Client: My target is a DUF1934 domain-containing protein from Oscillospiraceae.

Target sequence: MKEKWIMKLKSIQYEDDEESETLLDTEAEYFIDDNGERVISYEETEATGMEGSETEIHIAPDGTISIIRTGFFQTHLIMKVGKKYFCNYETPFGEFTVGVSARWIHNHLTDDGGTLSMRYLADANTTLLSDSEVSVEIRRISSPDDNETD

Starting minibinder: QKELMKKIRKRYLRPNADELEEFAKALGIDLDIDNEEEVYDFVRGVLRGYIDYNEENEEEDDEDSKKKKIIFKYAQKILKKMFRYMTKNGV

A model of the two together, with the target as the first chain:
Amino acid sequence: MKEKWIMKLKSIQYEDDEESETLLDTEAEYFIDDNGERVISYEETEATGMEGSETEIHIAPDGTISIIRTGFFQTHLIMKVGKKYFCNYETPFGEFTVGVSARWIHNHLTDDGGTLSMRYLADANTTLLSDSEVSVEIRRISSPDDNETD
Amino acid sequence: QKELMKKIRKRYLRPNADELEEFAKALGIDLDIDNEEEVYDFVRGVLRGYIDYNEENEEEDDEDSKKKKIIFKYAQKILKKMFRYMTKNGV
Repeated sequence: MKEKWIMKLKSIQYEDDEESETLLDTEAEYFIDDNGERVISYEETEATGMEGSETEIHIAPDGTISIIRTGFFQTHLIMKVGKKYFCNYETPFGEFTVGVSARWIHNHLTDDGGTLSMRYLADANTTLLSDSEVSVEIRRISSPDDNETD
Repeated sequence: QKELMKKIRKRYLRPNADELEEFAKALGIDLDIDNEEEVYDFVRGVLRGYIDYNEENEEEDDEDSKKKKIIFKYAQKILKKMFRYMTKNGV
């Protein structure tokens, strides 16, 4: 039987002396793939402005985080503390190469769920585009323990 | 795609229409702000100039260099606003 999970995501974008917060609570898939990476998979909603997109968060055994969005825009964000990755962002006006630098990553995910959070900067051509903090909580959706019957 | 483009135009480009018109005038361009295709082509060209500027930083042609610096400055504003909208979920 395939278990159901709920994800609570909080995204904060910092700008000088203010911040912008986005919250998403949604059903998700949570599993380990064939490469040993832990995966959180979910559909975006209107809460994030990207309704209709699918997002996967991959956590590699070495701590590298990959975030893959498909749908209207395709994005593959990669981060690891201590290394800058260059990611391609699709926009209505073309594609831009964006540098992503993780300030910290806190991974407390287990087979029973948990939390994942990260703080990172995105820049292009010496311009700071965003300073973001993302926090994810993943937990099993509780149901009566009747799965052992029958 | 056209629905997301329409949303971006409405939320981020149209509120900055006066700024776009002044920017176009500074480049010697008479931009018809009510012509959506013309505005789209103008913004696309500005953002492309942003990308090209980084690759030509070492070369100095006074007139072209000044023009590229102006394009770069306004492209930064547009790109930052657009990027933050597109990445509200952190991605």

How does the binder sit?

Consultant: The structures and every change in binding are predictions, not measurements. The binder's helix 1 rests against target Phe72, Phe73, Pro92 and Phe93, and helix 3 covers target Phe93, Phe96 and Asn125. Helix 4 sets binder Phe83 among target Tyr89, Val98, Ala122 and Leu129. The closing loop hydrogen-bonds to target Ser11, Glu44, Arg69 and Tyr120.

Client: Is binding better after Y50W, or not?

Consultant: Better, yes, by prediction. In helix 3, tryptophan gives up the tyrosine's hydrogen bond to the target Ala124 backbone, but lies against target Phe96 and Ala124 and keeps the bonds to Asn125 and Thr127. Fuller nonpolar contact probably helps. This mutant becomes the baseline.

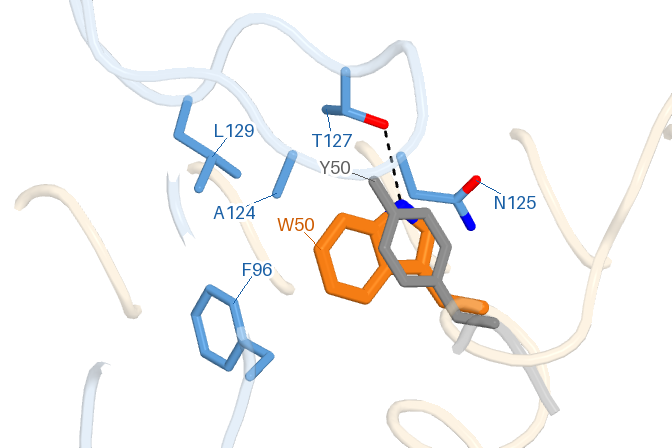
Y50W, with the old side chain gray, the new one orange, and target residues including Phe96, Ala124 and Asn125 blue. Only one of the repeated predictions is pictured each time, with dashes for its possible hydrogen bonds; a bond that most other predictions lack is treated as absent in the text.

Client: Would the G90S mutant bind weaker than the baseline, or stronger?

Consultant: Weaker, the prediction says. In the closing loop, binder Gly90 bonds through its backbone to target Ser11 and Tyr120. Serine exchanges those bonds for one to target Arg69, apparently a poor trade in this setting.

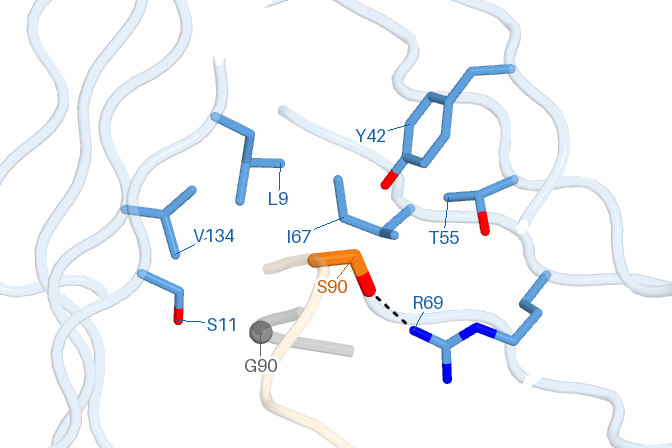
G90S beside target Ser11, Tyr42 and Arg69.

Client: Would it bind better or worse after L4A, Y12K and L13K?

Consultant: Far worse, as modelled. In helix 1, binder Leu4 contacts target Phe72, binder Leu13 contacts target Phe93, and binder Tyr12 grazes target Met50. The mutant has no reliable placement, so blaming the lost hydrophobic surface is only an inference.

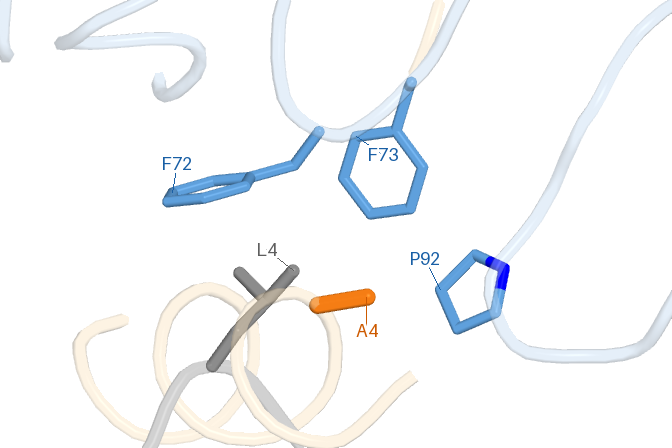
L4A near target Phe72, Phe73 and Pro92.

Client: Is binding better with Y53L, F83L and V91I?

Consultant: No, it's predicted to be much worse. Binder Tyr53 only brushes target Asn125, but binder Phe83 fills a hydrophobic pocket and binder Val91 touches target Ile67 and Leu77. Leucine may underfill that pocket, though the mutant's structure is uncertain and no substitution is isolated.

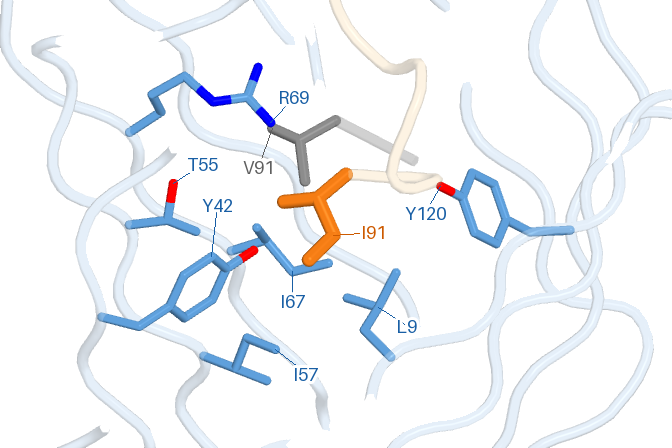
V91I among target Tyr42, Ile67 and Arg69.

Client: Would M5I, K80E and F83Y make binding weaker or stronger?

Consultant: Far weaker, by prediction, with no dependable pose. Binder Met5 has no steady contact, while binder Lys80 lies along target Thr127 and Leu129. Reversing that charge could hurt, as could pushing a hydroxyl into the largely nonpolar pocket around binder Phe83.

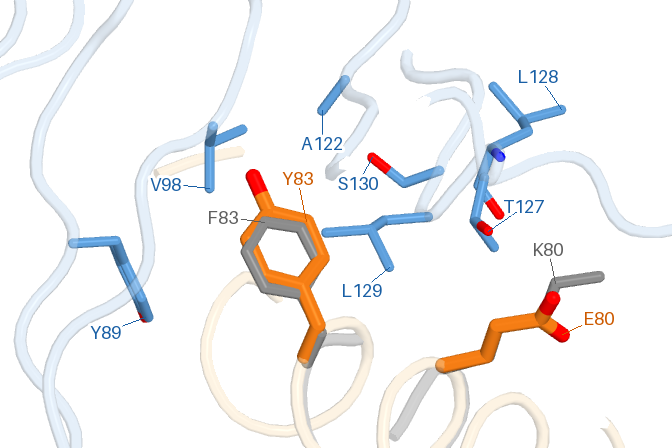
F83Y and K80E with target Tyr89, Val98, Thr127 and Leu129.

Client: Better or worse after L13K and F72Y?

Consultant: Worse, as computed. Lysine loses the leucine's contact with target Phe93, while either ring at binder position 72 merely skims target Asn125 through Thr127. The lost hydrophobic contact seems the likelier cause.

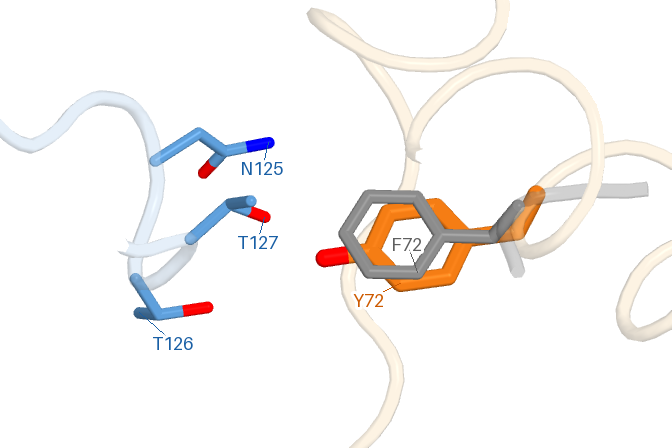
F72Y beside target Asn125, Thr126 and Thr127.

Client: Does K80W improve binding, or not?

Consultant: It doesn't; predicted binding is worse. A rigid indole may not fit where the flexible lysine of helix 4 meets target Thr127 and Leu129, but no trustworthy pose confirms that.

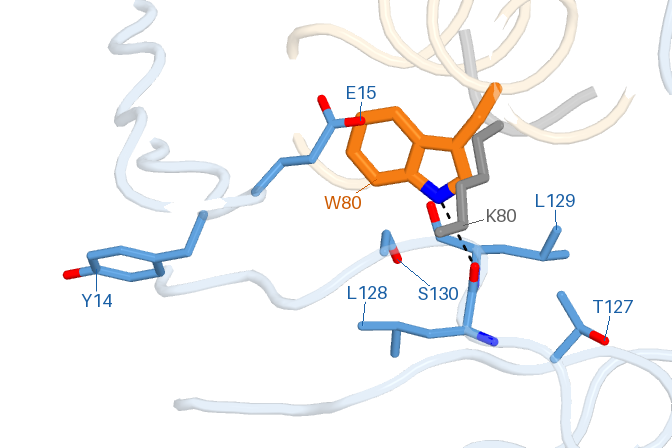
K80W near target Glu15, Thr127 and Leu129.

Client: Would a mutant with R44K, M86D and N89Y bind weaker or stronger?

Consultant: Stronger, the prediction suggests. Binder Asp86 hydrogen-bonds to target Tyr89, where methionine leaned on target Thr91. The binder's new loop tyrosine trades bonds to target Glu44 and Arg69 for broad contact with target Thr22, Leu23, Leu24 and Thr48, plus a bond to the Ala47 backbone. Binder Lys44 touches target Phe93 less than arginine does. The credit can't be divided, and all three enter the baseline.

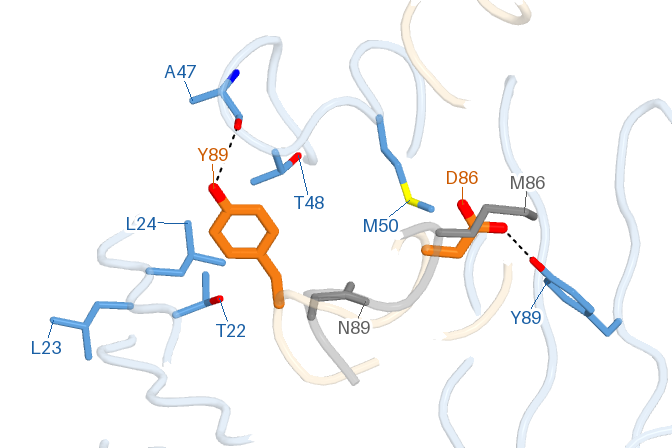
N89Y and M86D with target Thr22, Leu24, Thr48 and Tyr89.

Client: Would it bind better or worse after K80D?

Consultant: Worse, as modelled. Binder Lys80 now forms a salt bridge with target Glu15. Aspartate puts a negative charge beside that glutamate, so repulsion probably replaces attraction.

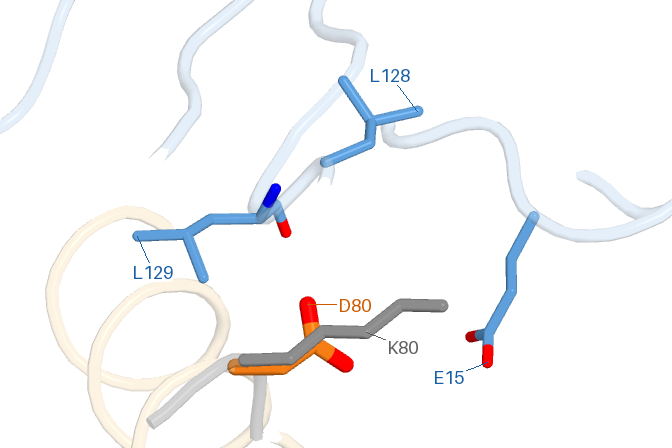
K80D beside target Glu15 and Leu129.

Client: Is binding better after K10P and Y12D?

Consultant: No, far worse by prediction. Binder Lys10 loses its salt bridge to target Glu46, and binder Tyr12 its contact with target Pro92 and Phe93. Neither replacement holds a contact, and proline may also distort helix 1.

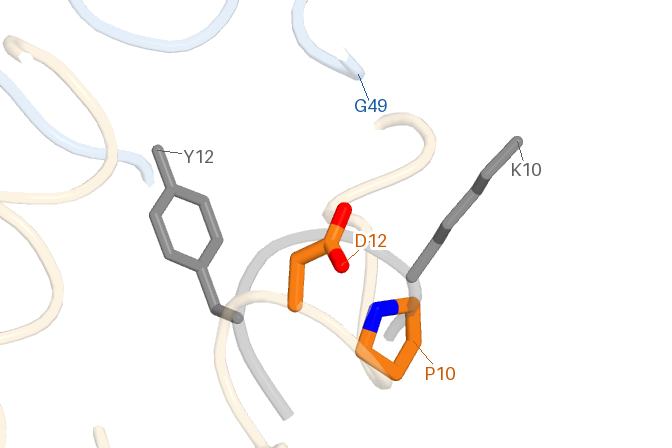
Y12D and K10P near target Gly49, with the old binder laid onto the new pose.

Client: Weaker or stronger with N16M and Q76S?

Consultant: Stronger, as computed, so both join the baseline. Binder loop position 16 has no steady contact either way, and serine in helix 4 keeps glutamine's hydrogen bond to target Thr127. The contacts don't explain the gain.

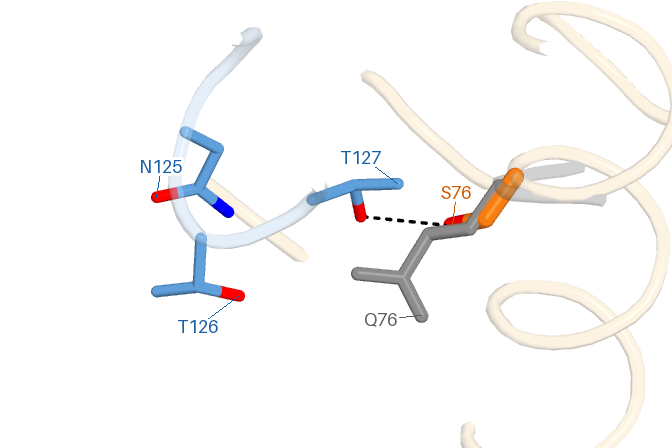
Q76S beside target Asn125, Thr126 and Thr127.

Client: Would it bind better or worse after R84N?

Consultant: Neither; predicted binding is similar. Helix 4 loses a salt bridge to target Glu15, but asparagine bonds to target Ser130 and the Leu129 backbone, which may compensate. The baseline keeps arginine.

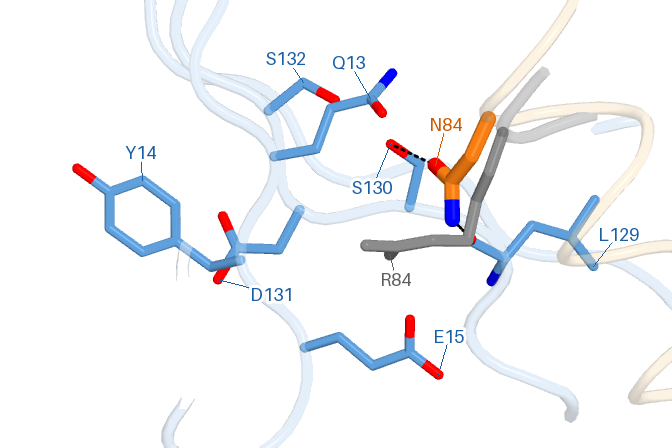
R84N with target Gln13, Glu15, Leu129 and Ser130.

Client: Is binding better after Y12F and W50F, or not?

Consultant: Not better; about unchanged in the prediction. The ring at binder position 12 moves from target Pro92 and Phe93 to Met50 and Phe73. Binder Phe50 still covers target Phe96, Ala124 and Asn125, suggesting a smaller nonpolar ring can serve. Neither is carried forward.

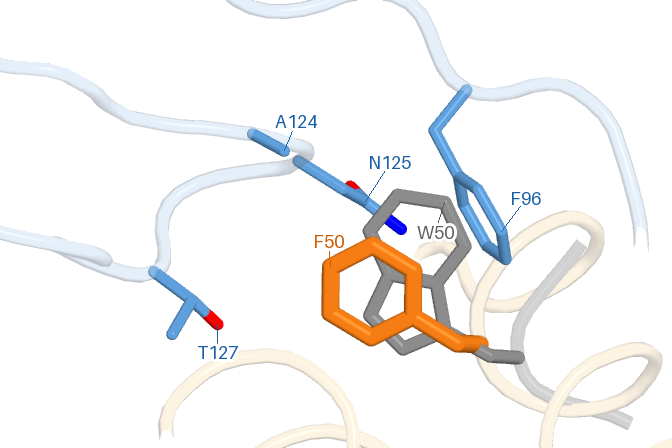
W50F against target Phe96, Ala124 and Asn125.

Client: Would R84H, Y89R and V91W bind weaker or stronger?

Consultant: Probably neither; they're modelled as roughly equal to the baseline, which stays. Binder Trp91 reaches further hydrophobic target residues: Leu9, Ile57, Met118 and Val134. However, histidine loses the bridge to target Glu15, and the new arginine loses target Leu24 and Ala47. Gains and losses may cancel.

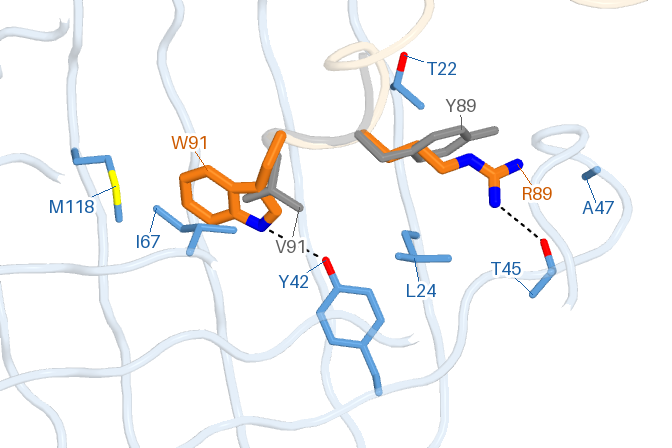
V91W and Y89R with target Leu24, Tyr42, Ile67 and Met118.

Client: Better or worse after L13I and F83A?

Consultant: Worse, by prediction. Alanine still touches target Tyr89 and Leu129 but no longer reaches Val98, Ala122 or Ser130, probably leaving the pocket partly empty. Isoleucine also loses target Phe93, so either could contribute.

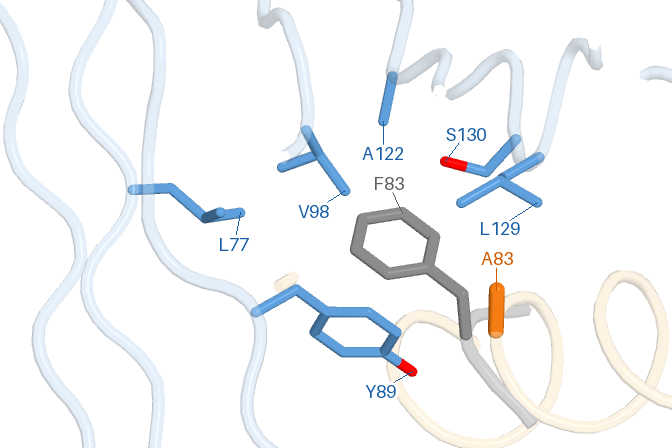
F83A among target Tyr89, Val98, Ala122 and Leu129.

Client: Is binding better with Y85T and G90S together?

Consultant: Better, yes, as computed, and both enter the baseline. Binder position 85 has no steady contact before or after. Serine again gives up the bonds to target Ser11 and Tyr120, but now touches target Thr55 and bonds through its backbone to target Tyr42. Binder Arg11 gains a salt bridge to target Glu44. Since G90S alone fares worse on the earlier baseline, its effect may depend on its neighbours, or Y85T may supply the gain.

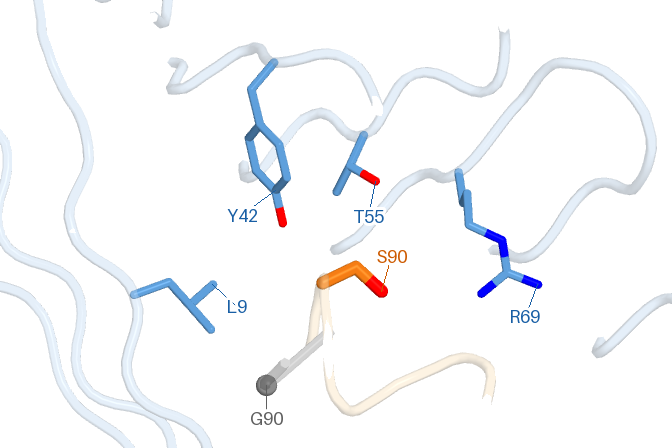
G90S near target Tyr42, Thr55 and Arg69, with the old binder laid onto the new pose.

Client: Would the mutant with L4Q, Y12K and T87Q bind weaker or stronger?

Consultant: Weaker is the expectation. Binder Gln87 swaps threonine's bond to target Gln13 for bonds to target Tyr120, Ser130 and Ser132. Meanwhile binder position 4 loses target Phe73, and position 12 loses target Phe93. The new polar bonds apparently don't repay the lost hydrophobic cover.

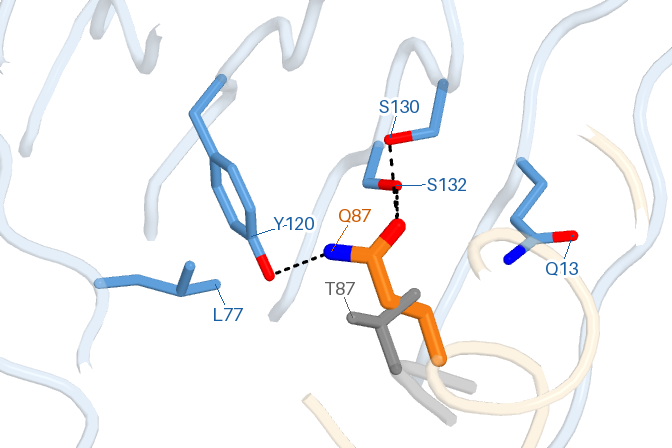
T87Q with target Gln13, Tyr120, Ser130 and Ser132.

Client: Would it bind better or worse after Q1S, Y40F and I51K?

Consultant: Better, as predicted, and all three are kept. In helix 3, binder Phe40 rests on target Pro92 and Phe93 without the tyrosine's bond to the Pro92 backbone. Binder Lys51 keeps isoleucine's contact with target Phe96 and adds a bond to the target Glu95 backbone, which suits a long aliphatic chain with a polar tip. Binder position 1 makes no steady contact. No substitution can be credited alone.

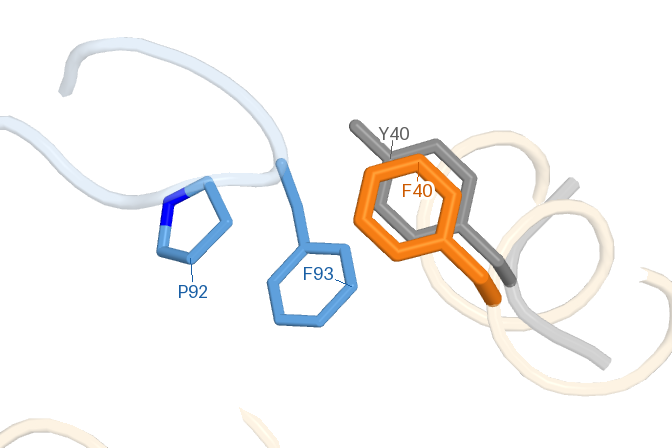
Y40F against target Pro92 and Phe93.

Client: Which design is best overall?

Consultant: That one, predicted to bind far better than the start. It carries Q1S, N16M, Y40F, R44K, Y50W, I51K, Q76S, Y85T, M86D, N89Y and G90S.

Final sequence: SKELMKKIRKRYLRPMADELEEFAKALGIDLDIDNEEEVFDFVKGVLRGWKDYNEENEEEDDEDSKKKKIIFKYASKILKKMFRTDTKYSV

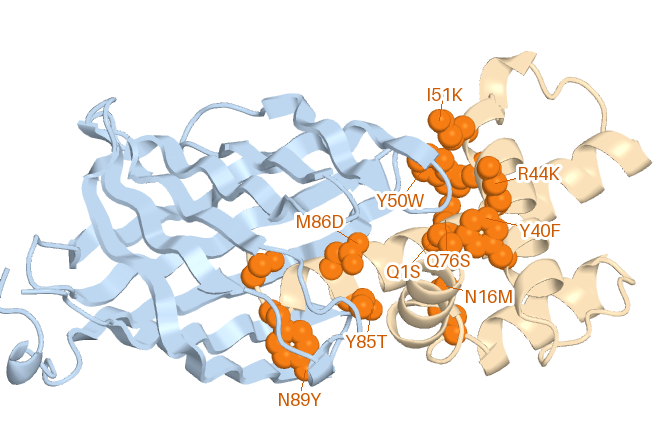
The final complex, with the target pale blue, the binder pale orange, and side chains that differ from the start as orange spheres.

Client: What does this target want from a binder?

Consultant: The predictions favor hydrophobic cover over its aromatic patches. Binder Leu4, Tyr12, Leu13, Phe40 and Leu47 cover target Phe72, Phe73, Phe93 and Phe96. A tryptophan or perhaps phenylalanine at binder position 50 lies on target Phe96 and Ala124, and binder Phe83 fills the pocket by target Val98 and Ala122.

Around that core, they favor binder Lys80 facing target Glu15, hydrogen-bonding side chains at binder positions 51, 76 and 86, and a closing loop with tyrosine at 89 and a hydrophobic residue at 91. Binder position 84 tolerates other polar residues, while 90 seems to depend on context.

They disfavor an acid or tryptophan at binder position 80. They also weigh against replacing binder Phe83, making helix 1's hydrophobic face polar, or putting proline in that helix, though these warnings, like many of the gains, rest on combined substitutions.